# Mutating a minibinder against toxin CSTX-20

The target was toxin CSTX-20, from Araneoidea.

Target sequence: MNRIILAAFVICAYLAVCEAKKCSSQSDCADDECCIQVTRFLSPTCRKLKQKDDFCLSEETKNEDKYLFACPCAPGLKCKPEKTTDDNGIVTFLNTRCVEE

Starting minibinder: NHMPKEDAKKLFRDLLKDILEKTKNPQVARLAIQIVKAVIEFIDEQGEEIPEEIVREMMKEIQEHLDKLENQ

Modelled complex:
Amino acid sequence: MNRIILAAFVICAYLAVCEAKKCSSQSDCADDECCIQVTRFLSPTCRKLKQKDDFCLSEETKNEDKYLFACPCAPGLKCKPEKTTDDNGIVTFLNTRCVEE
Amino acid sequence: NHMPKEDAKKLFRDLLKDILEKTKNPQVARLAIQIVKAVIEFIDEQGEEIPEEIVREMMKEIQEHLDKLENQ
């Protein structure tokens, strides 16, 4: 394989790693992914489900078969608020994480 | 046109501040904080620059979603 063809293959492989798989529904994604559309302007893509201790949205937001803004937690996990205390001693429950059920 | 992703993140933080100053609905405030955090995480996954049109459309999407919640 000559150097020009090898270089083209490397570039194409690199670009493919940088792009998420496009989807129209959950069935287009792997079992550990969700079909997510971050905004209506962008095409929906498959992204990994949130794992233990990952940040998550407390309200599931979907339009038809596509998630908005973020994927849900993986099966067996639930999105729960985490008690946080800021530098002024103020307690909040706005930092939500995926935790085991 | 493109902008540095750090400038885009500042725009979303400024948007969040404006929403929090105007809303009296705690559910809107909570969701606004969470959505902006998710969007900033998305921006961090991109290259060093992001198209300005994408930033404007994302800001519009956030505002539209939160306006629906405010009007319930």

Nothing was tested in the lab; all structures and effects on binding are computed predictions.

## Round 1: Ile35 to Thr, Glu45 to Ala

In the starting design, the first parent, Ile35 on helix 2 lay against target Phe69, and Glu45 formed a salt bridge with target Arg47. Changing both was expected to hurt binding badly. The variant could not be placed reliably on the target, perhaps because it gave up nonpolar surface and a charge pair at once.

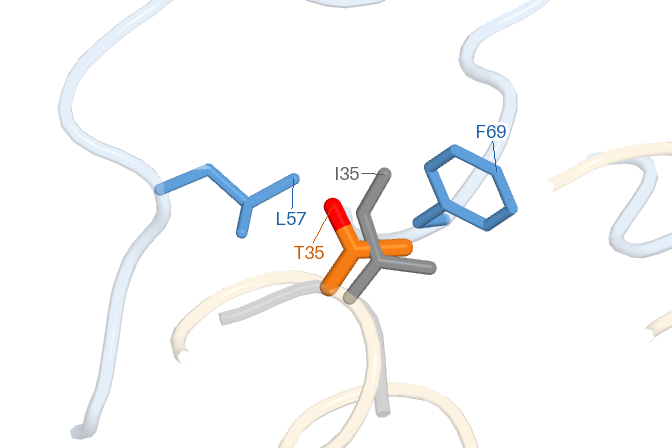
Ile35 to Thr near target Leu57 and Phe69, with the old side chain gray, the new one orange and target residues blue. In every panel, a dashed line is a polar contact in that particular model; a bond that most other predictions lack is treated as absent in the text.

## Round 2: Glu41 to Ser, Ile54 to Phe, Glu64 to Lys

Binder Glu41 and Glu64 paired with target Lys50 and Arg40, respectively, while Ile54 on helix 3 touched target Leu42. These mutations were expected to hurt. The binding mode became uncertain, and the removal of the acidic partners was one possible cause.

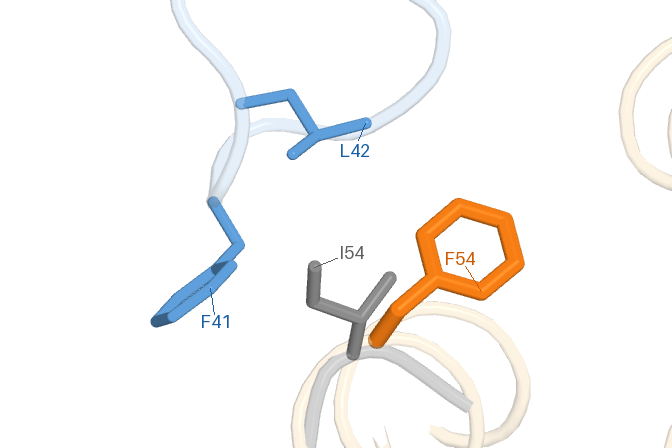
Ile54 to Phe near target Phe41 and Leu42, with the variant laid onto the parent's pose.

## Round 3: Lys37 to Phe, His65 to Leu

The binder's Lys37 rested on target Phe55 and hydrogen-bonded to Asn95, close to the like charge of Arg97. Binder His65 touched target Thr61 and Phe69. Replacing both was expected to hurt, and no dependable complex emerged. Neither new side chain can hydrogen-bond, which may have mattered.

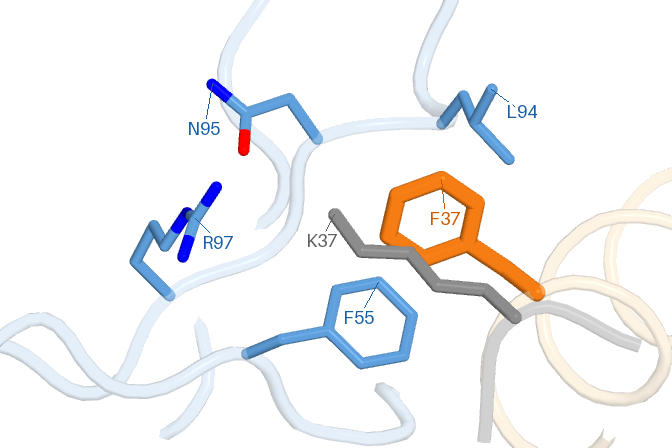
Lys37 to Phe beside target Phe55, Leu94, Asn95 and Arg97.

## Round 4: Gln27 to Asn, Lys37 to Ala, Glu61 to Met

Binder Gln27 hydrogen-bonded to target Glu59, and Lys37 met target Phe55 and Asn95. Binder Glu61 lay against target Thr39 and Arg40, pairing with the arginine. The expectation was that this set would hurt. Its placement was unclear, but alanine would be too short to preserve the lysine's contacts.

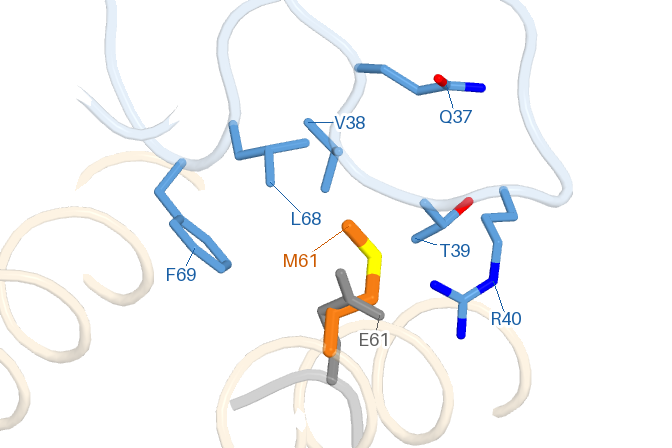
Glu61 to Met near target residues Gln37 through Arg40, Leu68 and Phe69.

## Round 5: Gln27 to Phe, Phe42 to Asn

These mutations replaced binder Gln27, the hydrogen-bond partner of target Glu59, and binder Phe42, which covered target Val38. They were expected to hurt, and the model settled on no clear pose. Each plausibly mismatched its neighbor, putting a ring by an acid and an amide by a hydrophobic side chain.

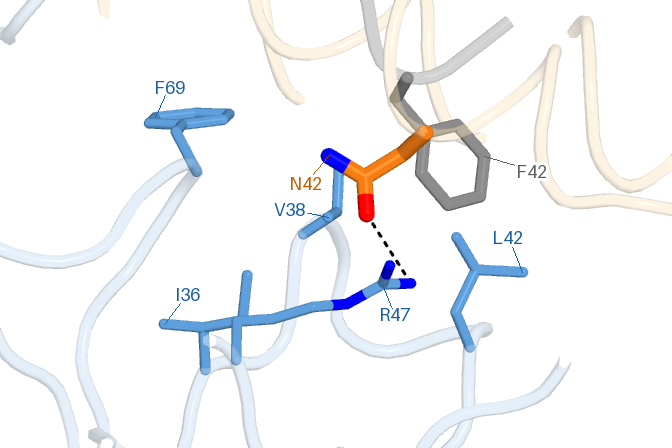
Phe42 to Asn among target Ile36, Val38, Leu42, Arg47 and Phe69.

## Round 6: Ile35 to Ala, His65 to Pro

Binder Ile35 and His65 both touched target Phe69, and the histidine also reached Thr61. This pair was expected to hurt severely. With no trustworthy pose, the cause could only be inferred: alanine offers little surface, and proline could disrupt helix 3.

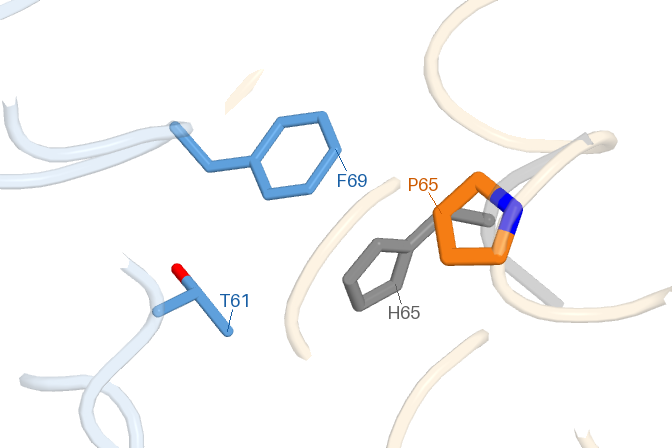
His65 to Pro near target Thr61 and Phe69, with the variant laid onto the parent's pose.

## Round 7: Gln34 to His, Glu45 to Lys

Binder Gln34 leaned on target Phe55 and hydrogen-bonded to the backbone and side chain of Ser58, while binder Glu45 paired with target Arg47. The mutations were expected to hurt a great deal, and the complex was again uncertain. Histidine might not reproduce the amide's bonds, and lysine could repel Arg47.

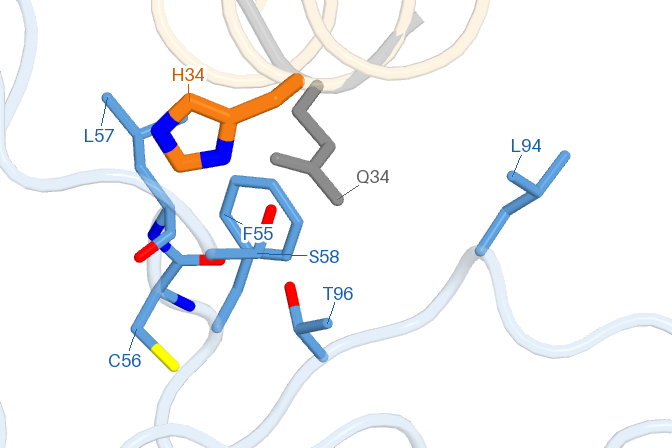
Gln34 to His near target Phe55 and Ser58, with the variant laid onto the parent's pose.

## Round 8: Lys37 to Arg, Glu57 to Asp, Glu61 to Lys

Binder Lys37 met target Phe55 and Asn95. On helix 3, Glu57 touched target Phe41, while Glu61 contacted target Thr39 and held the salt bridge to Arg40. Together, the mutations were expected to help greatly, and this variant became the parent.

Arg37 kept the lysine's contacts, though still near target Arg97. Asp57 nestled against target Thr39, Arg40 and Phe41, hydrogen-bonding to Thr39 and the Arg40 backbone and forming its own salt bridge with Arg40. Lys61 only grazed target Asn63, Leu68 and Phe69. The aspartate's fit to this loop was a plausible explanation, although no mutation was tested alone.

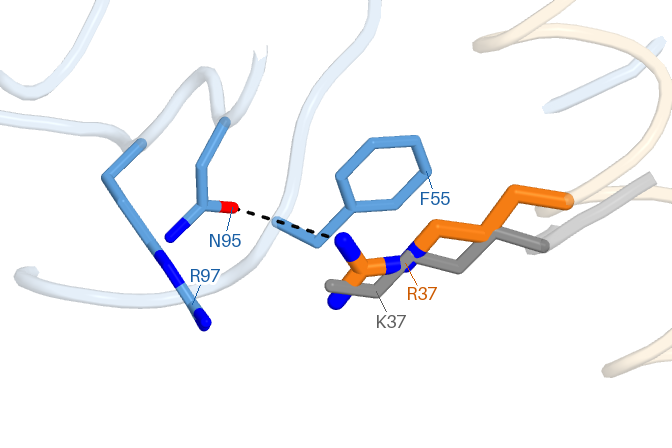
Lys37 to Arg beside target Phe55, Asn95 and Arg97.

## Round 9: Ile35 to Leu, His65 to Arg

Binder Ile35 still lay against target Phe69, and His65 against target Thr61 and Phe69. Here the mutations were expected to hurt substantially. Leu35 added a contact with target Leu57, while Arg65 kept Thr61, left Phe69 and paired with target Glu59. These reasonable-looking contacts did not explain the setback.

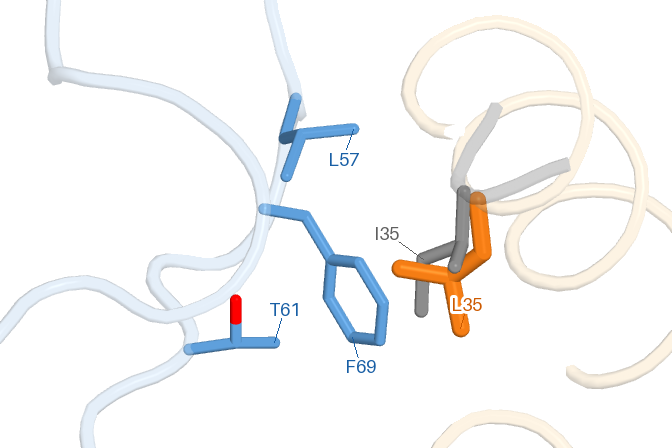
Ile35 to Leu near target Leu57, Thr61 and Phe69.

## Round 10: Arg37 to Gln, Met58 to Gln

The parent's Arg37 engaged target Phe55 and Asn95, whereas its Met58 only brushed target Val38 and Thr39. Two glutamines were expected to hurt considerably. Binder Gln58 hydrogen-bonded to the target's Val38 backbone, and binder Gln37 stayed on Phe55 but lost Asn95. That bond may have been worth more than relief from the like charge of target Arg97.

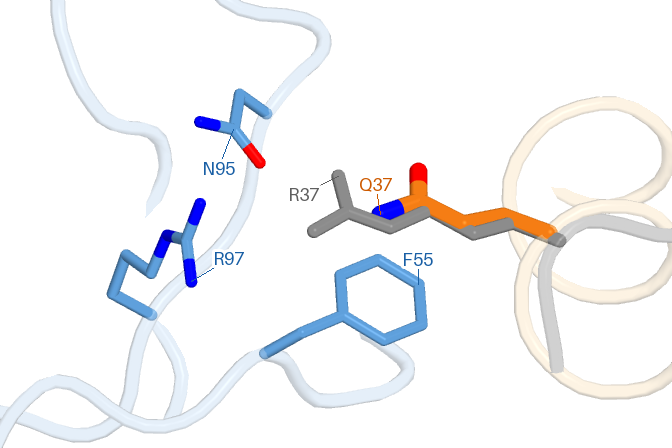
Arg37 to Gln beside target Phe55, Asn95 and Arg97.

## Round 11: Ile54 to Phe, His65 to Arg

Binder Ile54 now touched target Thr39 and Leu42, and His65 sat against target Thr61 and Phe69. This combination was expected to help and was carried forward.

Phe54 extended its contacts to target Phe41, and Arg65 kept the histidine's neighbors while hydrogen-bonding to the target's Glu60 backbone. A larger ring plausibly covered the hydrophobic loop better. Both mutations had appeared in poorer variants, so their value seemed to depend on accompanying changes.

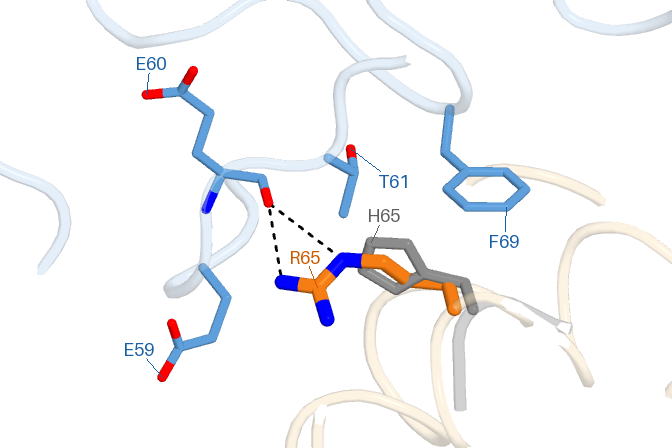
His65 to Arg near target Glu59, Glu60, Thr61 and Phe69.

## Round 12: Arg37 to Gln, Phe42 to Met, Arg65 to Gln

Binder Arg37 met target Phe55 and Asn95, Phe42 covered target Val38 and Leu42, and Arg65 touched target Thr61 and Phe69 while bonding to the Glu60 backbone. Replacing all three was expected to hurt heavily.

Binder Gln37 hardly reached Phe55, Met42 traded Leu42 for Phe69, and Gln65 gained target Leu68. The hydrogen bonds to Asn95 and Glu60 both vanished, which the new packing probably could not offset.

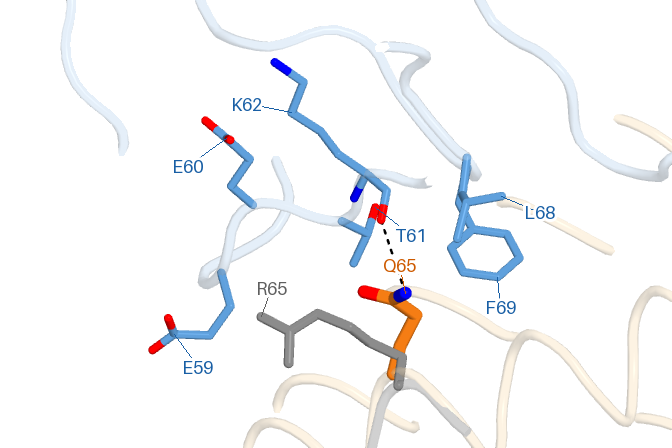
Arg65 to Gln near target residues Glu59 through Lys62, Leu68 and Phe69.

## Round 13: Ile33 to Thr, Gln34 to Met

Binder Ile33 touched target Leu94, and Gln34 lay against target Phe55 and Leu57 while hydrogen-bonding to Ser58. These mutations were expected to hurt sharply and left the pose unresolved. Methionine cannot replace the amide's hydrogen bonds, and threonine offers less nonpolar surface, so either could have contributed.

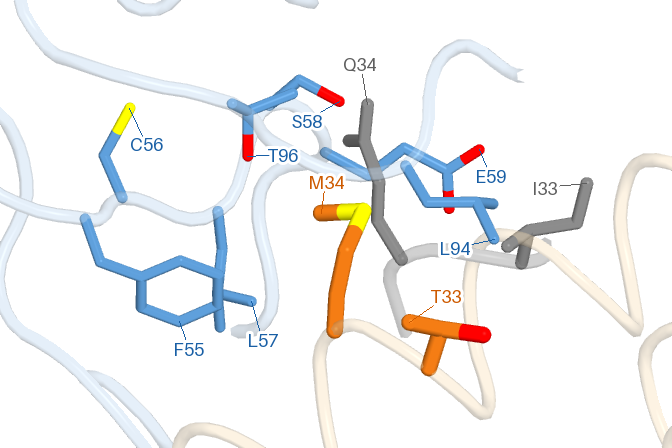
Gln34 to Met and Ile33 to Thr near target Phe55, Leu57, Ser58 and Leu94.

## Round 14: Ala38 to Leu, Glu45 to Asp, Phe54 to Ala

Binder Ala38 touched target Phe69, Glu45 paired with target Arg47, and Phe54 covered target Thr39, Phe41 and Leu42. The three changes were expected to hurt.

Leu38 contacted target Phe55, Leu57 and Ala70 instead of Phe69, and Asp45 kept the salt bridge. Ala54 scarcely reached the loop, and binder Arg65 lost its backbone hydrogen bond. Removing the ring was a likely cost, though added bulk at binder position 38 may also have shifted the fit.

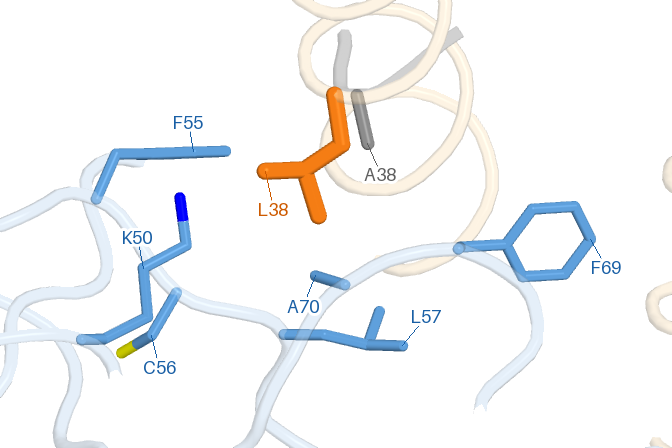
Ala38 to Leu near target Phe55, Leu57, Phe69 and Ala70.

## Round 15: Phe12 to Ile, Ile35 to Leu

Phe12, on binder helix 1, had no lasting contact with the target, while Ile35 touched target Phe69. The pair was expected to help, making this the new parent.

Ile12 also stayed off the target, and Leu35 touched both target Leu57 and Phe69. Binder Lys61 gained hydrogen bonds to the backbone of target Gln37 and Val38, while Arg65 left Phe69. Leu35 and Arg65 had fared poorly together in round 9, so Ile12 or Phe54 may have helped the helices accommodate them.

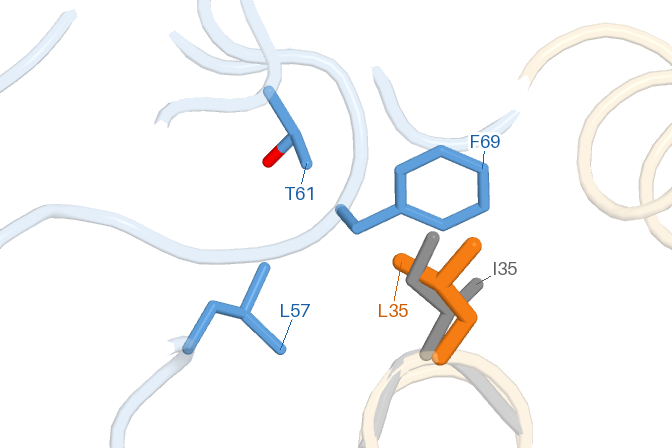
Ile35 to Leu near target Leu57, Thr61 and Phe69.

## Round 16: Glu53 to Tyr, Ile62 to Tyr

On binder helix 3, Glu53 touched target Phe41 and Ile62 touched target Phe69. The tyrosines were expected to hurt markedly. Tyr53 stayed on Phe41, but Tyr62 made only faint contact with Phe69, and binder Lys61 lost its bonds to the target's Gln37 and Val38 backbone. The extra bulk may have displaced the helix.

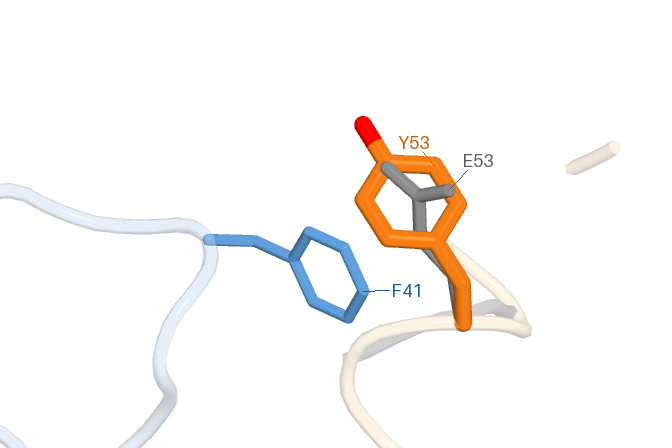
Glu53 to Tyr beside target Phe41.

## Round 17: Asp57 to Glu, Arg65 to Val

Binder Asp57 gripped the target loop from Thr39 to Phe41, and Arg65 now paired with target Glu59 while touching Thr61. Changing both was expected to hurt badly.

Glu57 kept the hydrogen bonds but not the salt bridge to target Arg40, and Val65 retained only Thr61. Binder Lys61 again let go of target Gln37 and Val38. The lost charge pairs were a likely cause, suggesting that the acid's length mattered as well as its charge.

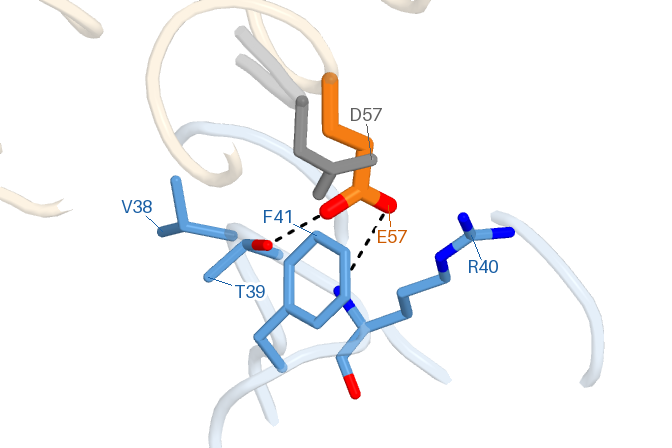
Asp57 to Glu near target Val38, Thr39, Arg40 and Phe41.

## Round 18: Leu35 to Ala, Arg37 to His, Phe54 to Ala

Binder Leu35 touched target Leu57 and Phe69, Arg37 met target Phe55 and Asn95, and Phe54 covered target Thr39, Phe41 and Leu42. These smaller replacements were expected to hurt greatly.

Ala35 kept only Phe69, His37 only Phe55, and Ala54 only Leu42. Binder Arg30 gained contacts with target Phe93 and Leu94, apparently too little to compensate for the thinner packing and the lost Asn95 bond.

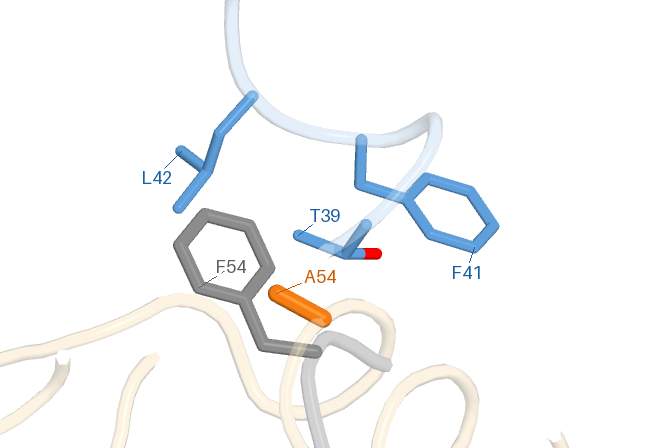
Phe54 to Ala near target Thr39, Phe41 and Leu42.

## The final design

The best design came from round 15 and carried Ile12, Leu35, Arg37, Phe54, Asp57, Lys61 and Arg65. Its interface was confidently modelled, and it was expected to bind far better than the starting design.

Final sequence: NHMPKEDAKKLIRDLLKDILEKTKNPQVARLAIQLVRAVIEFIDEQGEEIPEEFVRDMMKKIQERLDKLENQ

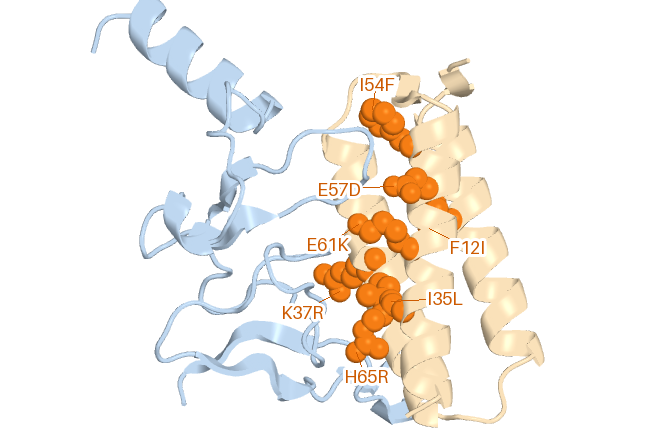
The final complex, with the target pale blue, the binder pale orange and side chains that differ from the start as orange spheres.

## What this target wants from a binder

Because mutations came in groups, each preference was an inference. On binder helix 2, the predictions favored Gln34 for bonding to target Ser58, a long basic residue at 37 for target Phe55 and Asn95, and Glu45 opposite target Arg47. They favored hydrophobic side chains around these: Ile33 on target Leu94, Leu35 on target Leu57 and Phe69, small Ala38 and Val39 on Phe69, and Phe42 on target Val38 and Leu42.

On helix 3, they favored an aromatic ring at 54 and a short acid at 57 against the target's Thr39 to Leu42 loop. Binder Lys61 supplied hydrogen bonds to the target backbone, Ile62 covered target Phe69, and Arg65 paired with target Glu59.

The predictions argued against shrinking binder positions 35 or 54, losing the basic side chain at 37, replacing Gln34 or Glu45, adding bulk at 38 or 62, and putting proline in helix 3. They also favored judging mutations in combination, since the same substitution could appear in both better and worse designs.